The target was a DUF7344 domain-containing protein from Halovivax ruber, possibly a single domain of it: MSRGNEDAPNKHQLSVDLVLEILSQYQRREILRFCRDAPTNTFPMHQVITHLRDIEAELNDEEPGTDHLQSVLMHVHGPKLDTVGLVEYDIGEQYIEYFPNDQIETALEHIDRMEDDW

The starting binder was a nanobody of 120 residues: QVQLQESGGGLVQAGGSLRLSCAASGSIRRIYYAGWYRQAPGKEREQVAGINEDGRTEYADSVKGRFTISRDNDTVYLQMNSLKPEDTAVYYCAAVIELRDSDSFARLYWGQGTQVTVSS

A model of the two together, with the target as the first chain:
């Protein structure tokens, strides 16, 4: 674990367009849900990968492998979320640190309520 | 279904150039990332270059200044200049793709590879 949990207000303001861009991809929403609901803000990457694998398994009839999810996380979602300050990931130590953002979590909560009604 | 088809490999003299192409086909909604990887005999596969959907690129230190990745829609290119014998390898295209008529799950797909041989 490289950094502790902080409850200080996240002052990194995001535009509405950026919030919508971040939340437009299903796997990114699931990563952020995992981070939001986790008991800590720092956790091993394999827990995120396992979460995504479990979701993929629910969408398919067979249990998928995890190799592609590691690549997807490392090449697509990790960098995207890191660039906007929502996560920091350490490839060497294989950890992800989550930095809660009020705009993102509020928007995600609205999406959760919409999906409950659908 | 998606397919990645590499082309442009071959035999070239040291100091020469090659341009690899990777054409993605199928019911593609979005390509989030594409990259070139290579594997020489007895070595681990390594990333050579990558490009994300925003156009940001990354390169292995061993090819910086000599190789350039670029993308035009569903085709990804690797321009390889000043080739050295140590660049000899099978080169693979890979891409993270979301399909139109499947779940919204982005997945990594690989091409079959194309041989690049650099002679001295």

The site was largely helical. It included a hydrophobic patch around target Y26, L52, I55 and L59, bordered by E56, and a stretch from H68 to K80 presenting V72, H75 and V76. Target Q25 lay in a loop beside Q27. The nanobody engaged this surface mainly through CDR3, helped by CDR1, CDR2 and a framework tyrosine. Numbering is sequential along each chain, and replacements are always in the binder.

All structures and binding outcomes here were predicted by computer, not measured. Each step was compared with the baseline, the best design up to that point.

## Step 1: positions 104 and 106

The predicted effect on affinity of S to G at position 104 and A to L at position 106, both in CDR3, was beneficial. Both positions kept their backbone hydrogen bonds, to target Q25 and Q27 respectively. Leucine also packed against target Q25, Q27 and V72, plausibly filling space that alanine left empty. Although binder R107 stopped packing on target E56, the pair became the baseline.

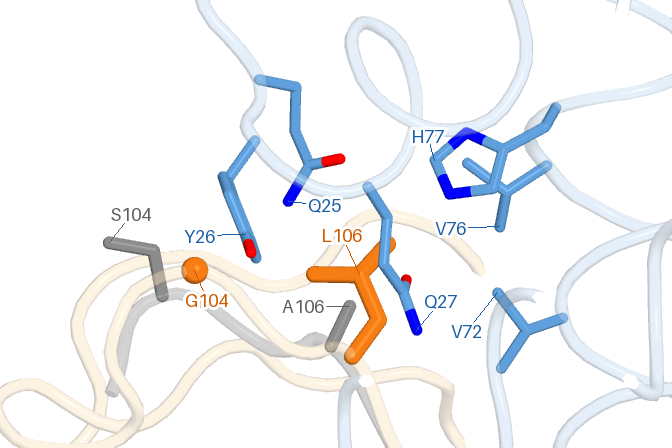
A106L and S104G near target Q25, Q27 and V72, with old side chains gray, new ones orange and target residues blue. Throughout, dashed lines are the polar contacts of just the one model drawn; a bond that most other predictions lack is treated as absent in the text.

## Step 2: positions 32 and 106

In a word, the prediction for Y to V at position 32 and L to F at position 106 was worse, and by far. No reliable binding arrangement emerged. In CDR1, Y32 had rested on target Q25 and V76. Valine may have fallen short of them, or phenylalanine may have crowded the leucine's space.

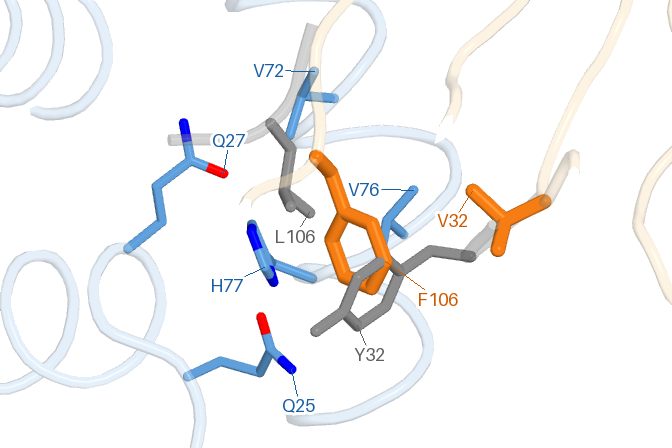
L106F and Y32V beside target Q25, Q27, V72 and V76.

## Step 3: positions 103 and 107

For D to E at position 103 and R to K at position 107, both in CDR3, the predicted call was little change in binding. Either acid only grazed target Y26 and L59. Arginine had formed a salt bridge with target E56 and leaned on H68, whereas lysine held no lasting contact, suggesting that those interactions contributed little. The baseline stayed.

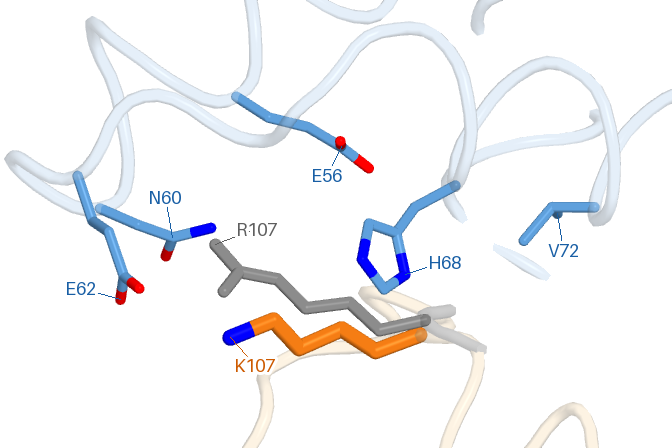
R107K near target E56, N60 and H68.

## Step 4: positions 96 and 106

Next to the baseline, the variant with V to T at position 96 and L to E at position 106 was predicted to bind far worse, and it could not be placed with confidence. Binder V96, in CDR3, had packed against target V72 and V76, and L106 also touched V72. Both replacements brought polar groups to this nonpolar surface, where shedding water was probably costly.

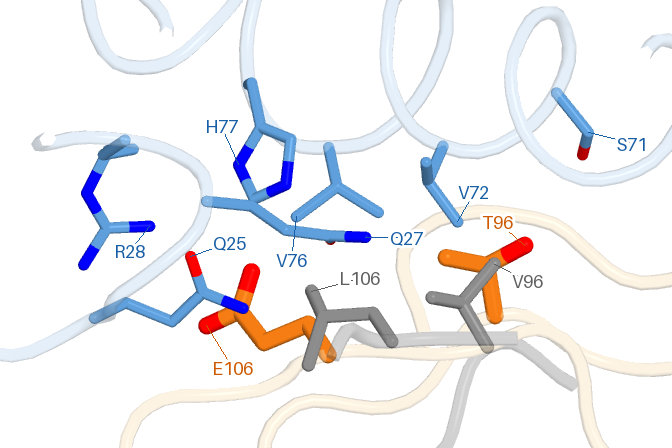
L106E and V96T near target Q27, V72 and V76.

## Step 5: positions 33 and 104

The variant with Y to M at position 33 and G to L at position 104 bound far worse in the model, leaving its orientation uncertain. Methionine removed the CDR1 ring that had lain against target H75. Leucine added bulk where the binder backbone bonded to target Q25. Either could have been responsible.

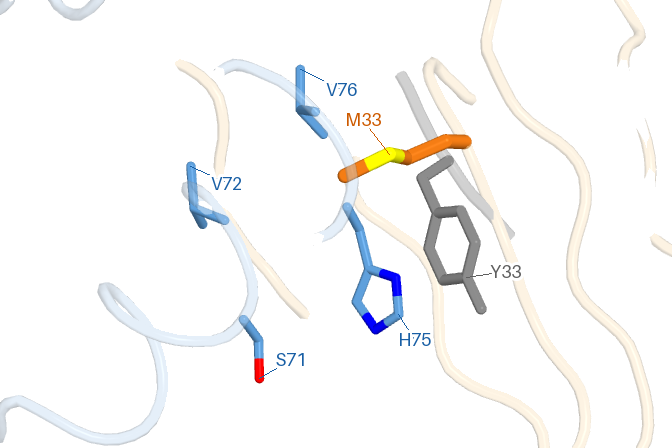
Y33M near target H75 and V76, with the variant laid onto the earlier design's pose.

## Step 6: positions 54 and 106

Computationally, the binder carrying D to K at position 54 and L to T at position 106 compared very unfavorably with the baseline and had no dependable pose. In CDR2, D54 had formed a salt bridge with target K80, though it also lay near the like-charged E21. Lysine might have repelled K80, while the smaller, polar threonine probably could not reproduce leucine's packing.

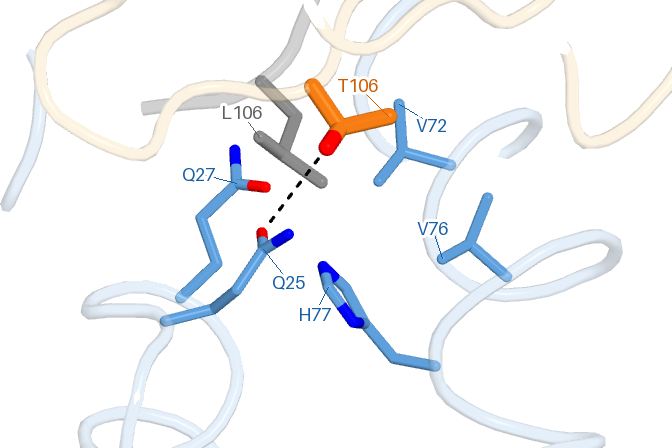
L106T among target Q25, Q27 and V72.

## Step 7: positions 33 and 54

Little effect on affinity was expected from Y to F at position 33 and D to E at position 54. Phenylalanine still packed on target H75, so the tyrosine hydroxyl seemed dispensable at this stage. Glutamate kept both the salt bridge to target K80 and the proximity to E21. The baseline was retained.

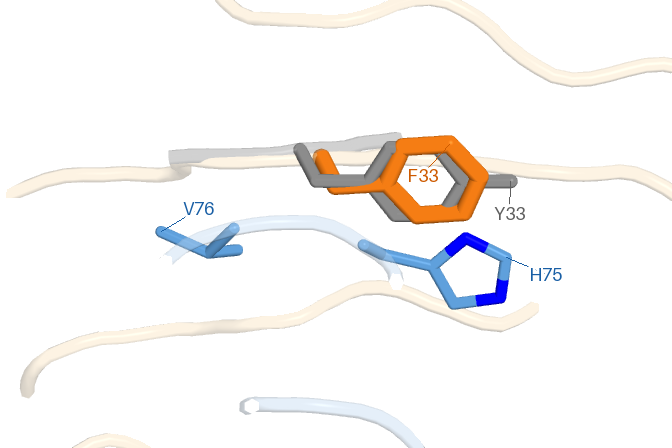
Y33F beside target H75 and V76.

## Step 8: positions 54 and 106

The computed verdict on D to T at position 54 and L to F at position 106 was far worse, with no trustworthy complex. Threonine removed the charge that had paired with target K80. Phenylalanine at 106 had now accompanied two large losses with different partners, which hinted at a poor fit between target Q27 and V72.

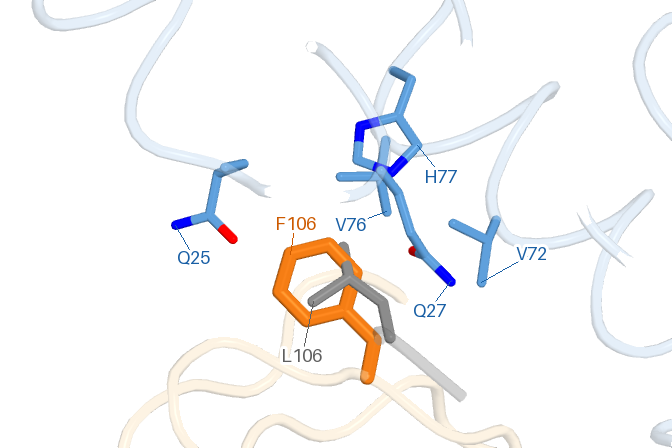
L106F near target Q25, Q27 and V72.

## Step 9: positions 32 and 105

For Y to L at position 32 and F to S at position 105, the predicted call was reduced binding. Leucine kept contact with target V76 but lost Q25. In CDR3, F105 had covered target Y26, Q27, I55, E56 and L59; serine offered only a hydrogen bond to E56, probably poor compensation for uncovering the patch. Binder E58 gained a hydrogen bond to target H75, but binder Y37 lost its own, and the salt bridge to target K80 disappeared.

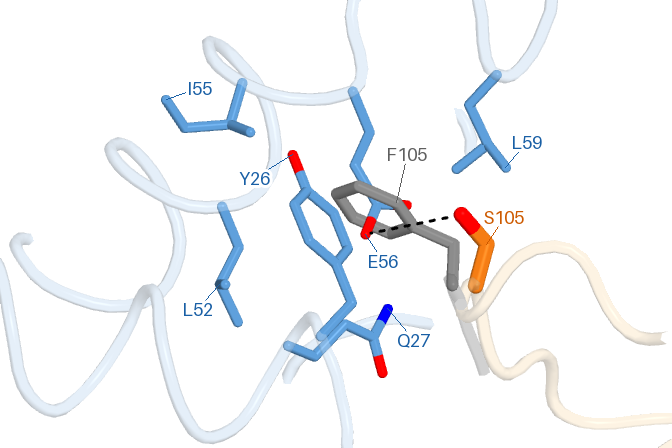
F105S facing target Y26, I55, E56 and L59.

## Step 10: positions 58 and 106

Against the baseline, the variant with E to T at position 58 and L to Y at position 106 was expected to bind far worse, and its placement was unresolved. Binder E58, in CDR2, had only brushed target H75. Suspicion therefore fell mainly on tyrosine, another rigid ring where leucine had nestled against target Q25, Q27 and V72.

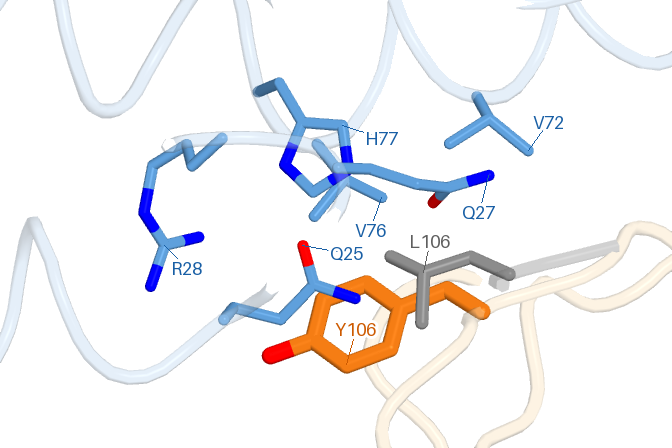
L106Y near target Q25, Q27 and V72.

## Step 11: positions 96 and 105

The variant with V to I at position 96 and F to W at position 105 was predicted to bind better. Isoleucine kept target V72 and V76 and also reached H75. Tryptophan preserved phenylalanine's contacts, extended to target L52 and hydrogen bonded to E56. Fuller nonpolar packing apparently outweighed the loss of binder Y37's bond to target H75 and of packing by binder R107 and L108 on target H68 and S71, respectively. This became the baseline.

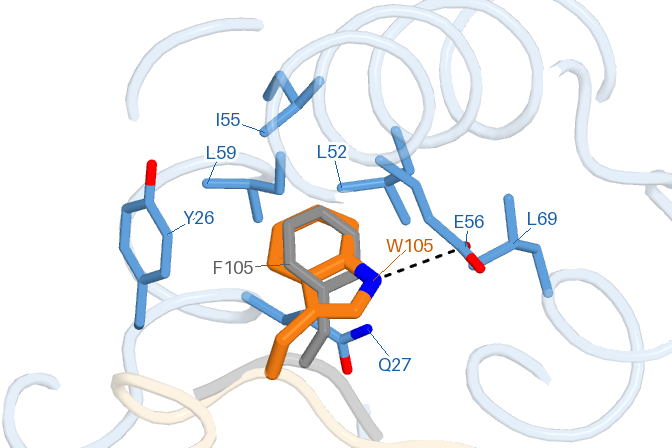
F105W against target Y26, L52, I55, E56 and L59.

## Step 12: positions 33 and 98

In the computation, the binder carrying Y to L at position 33 and E to Q at position 98 fared far worse than the baseline and yielded no convincing pose. Binder E98, in CDR3, had scarcely met target Q25. Losing the ring against target H75 seemed the likelier cause, although the altered charge could not be excluded.

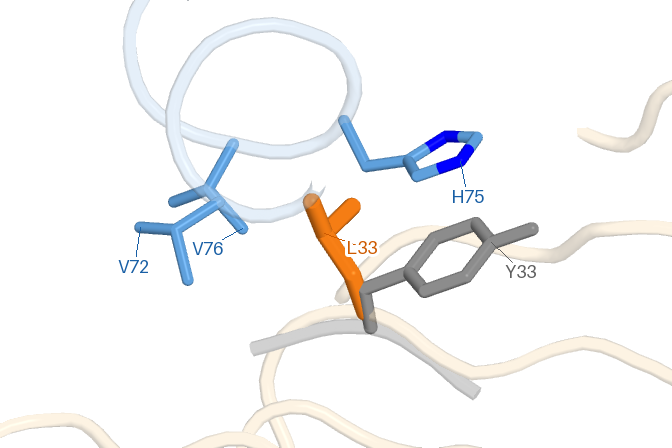
Y33L near target V72, H75 and V76, with the variant laid onto the earlier design's pose.

## Step 13: positions 103 and 105

The modelled effect on affinity of D to I at position 103 and W to I at position 105 was detrimental. Position 103 lost its faint contact with target Y26. Isoleucine at 105 merely skimmed the edge of the patch, suggesting that hydrophobicity without a broad ring was insufficient. Nearby contacts shifted: the binder's G104 backbone bonded to target Q27 instead of Q25, and its L106 stopped packing on both.

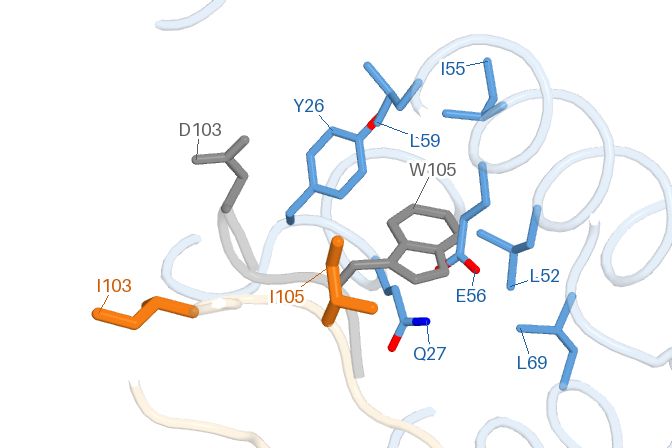
W105I and D103I near target Y26, L52, I55 and L59.

## Step 14: positions 105 and 106

Summed up briefly, the prediction for W to K at position 105 and L to Q at position 106 was much worse, with no credible docking. Two central hydrophobic side chains became polar together. Lysine might in principle have paired with target E56, but was ill suited to covering L52, I55 and L59.

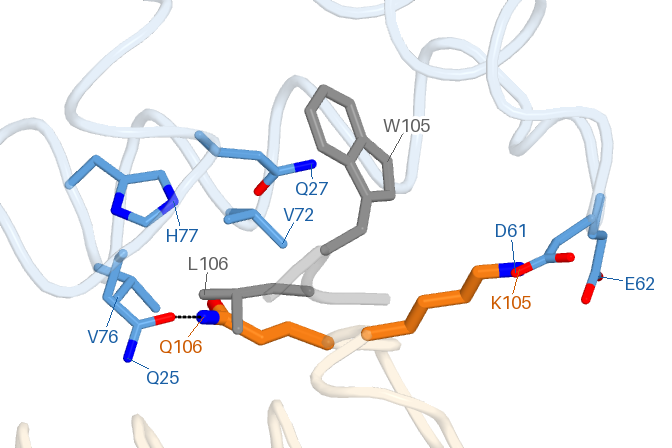
W105K and L106Q near target Q25, Q27, V72 and E62.

## Step 15: positions 107 and 108

For R to Y at position 107 and L to E at position 108, both in CDR3, the predicted call was enhanced binding. Tyrosine exchanged the salt bridge with target E56 for packing against it and kept a hydrogen bond to N60. Glutamate still packed on target H68 and added a hydrogen bond to S71, which suited this polar margin. Binder Y33 gained a hydrogen bond to target H75, while binder L106 lost its backbone bond to target Q27. The pair was carried forward, with the credit undivided.

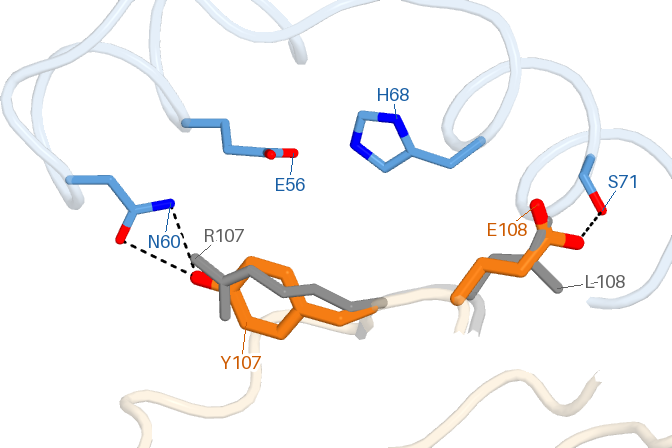
R107Y and L108E beside target E56, N60, H68 and S71.

## Step 16: positions 33 and 104

Next to the baseline, the variant with Y to T at position 33 and G to Y at position 104 was predicted to bind worse. Threonine touched target H75 and V76 but lost the hydrogen bond to H75. Tyrosine at 104 kept the backbone bond to target Q25 without adding packing, and binder Y107 lost its packing on target E56. These losses may have explained the decline, and the baseline stood.

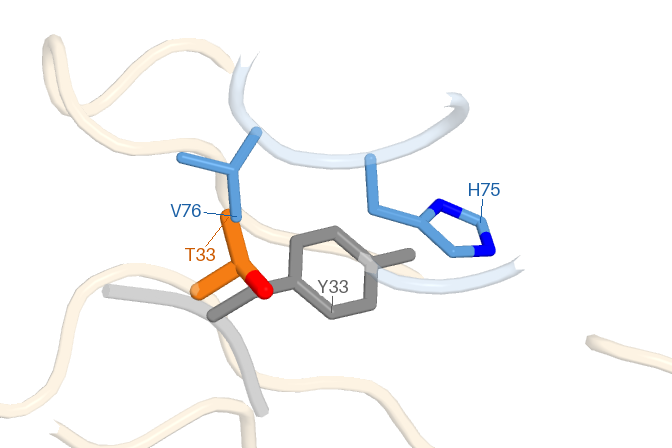
Y33T beside target H75 and V76.

## The resulting design

The best design came from step 15 and carried I96, G104, W105, L106, Y107 and E108. It had a confidently modelled interface and was predicted to bind far better than the start: QVQLQESGGGLVQAGGSLRLSCAASGSIRRIYYAGWYRQAPGKEREQVAGINEDGRTEYADSVKGRFTISRDNDTVYLQMNSLKPEDTAVYYCAAIIELRDSDGWLYEYWGQGTQVTVSS

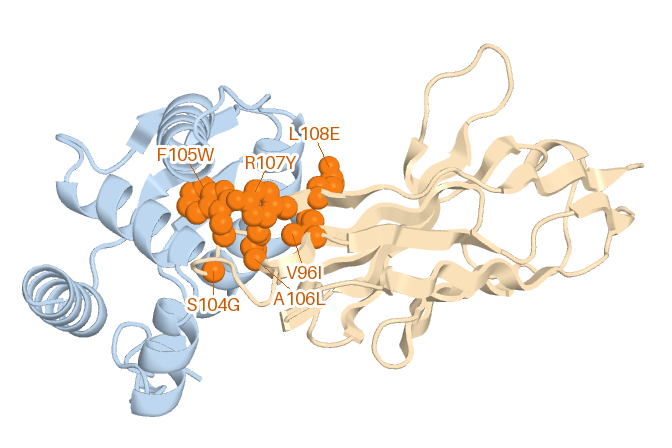
The whole final complex, with the target pale blue, the binder pale orange and side chains differing from the start as orange spheres.

Because replacements came in pairs, individual preferences remained inferences. The predictions favored an interface carried by CDR3, with a large aromatic at binder position 105 covering target Y26, L52, I55 and L59, ideally a tryptophan that also bonded to E56. They favored leucine at 106 against target Q25, Q27 and V72, and isoleucine at 96 against V72, H75 and V76.

Around this core, they favored binder Y32 on target Q25 and V76, an aromatic at 33 on target H75, and glycine at 104 with its backbone bonded to target Q25. At the margin, binder Y107 and E108 combined packing with hydrogen bonds to target N60 and S71. An acid at 54 could pair with target K80, but that bridge did not feature in the final interface.

The predictions argued against nonaromatic residues at 33 or 105, rings or polar side chains at 106, a polar group at 96, and shortening 32 or enlarging 104. Above all, they favored close nonpolar packing at the center, with hydrogen bonds around its edge.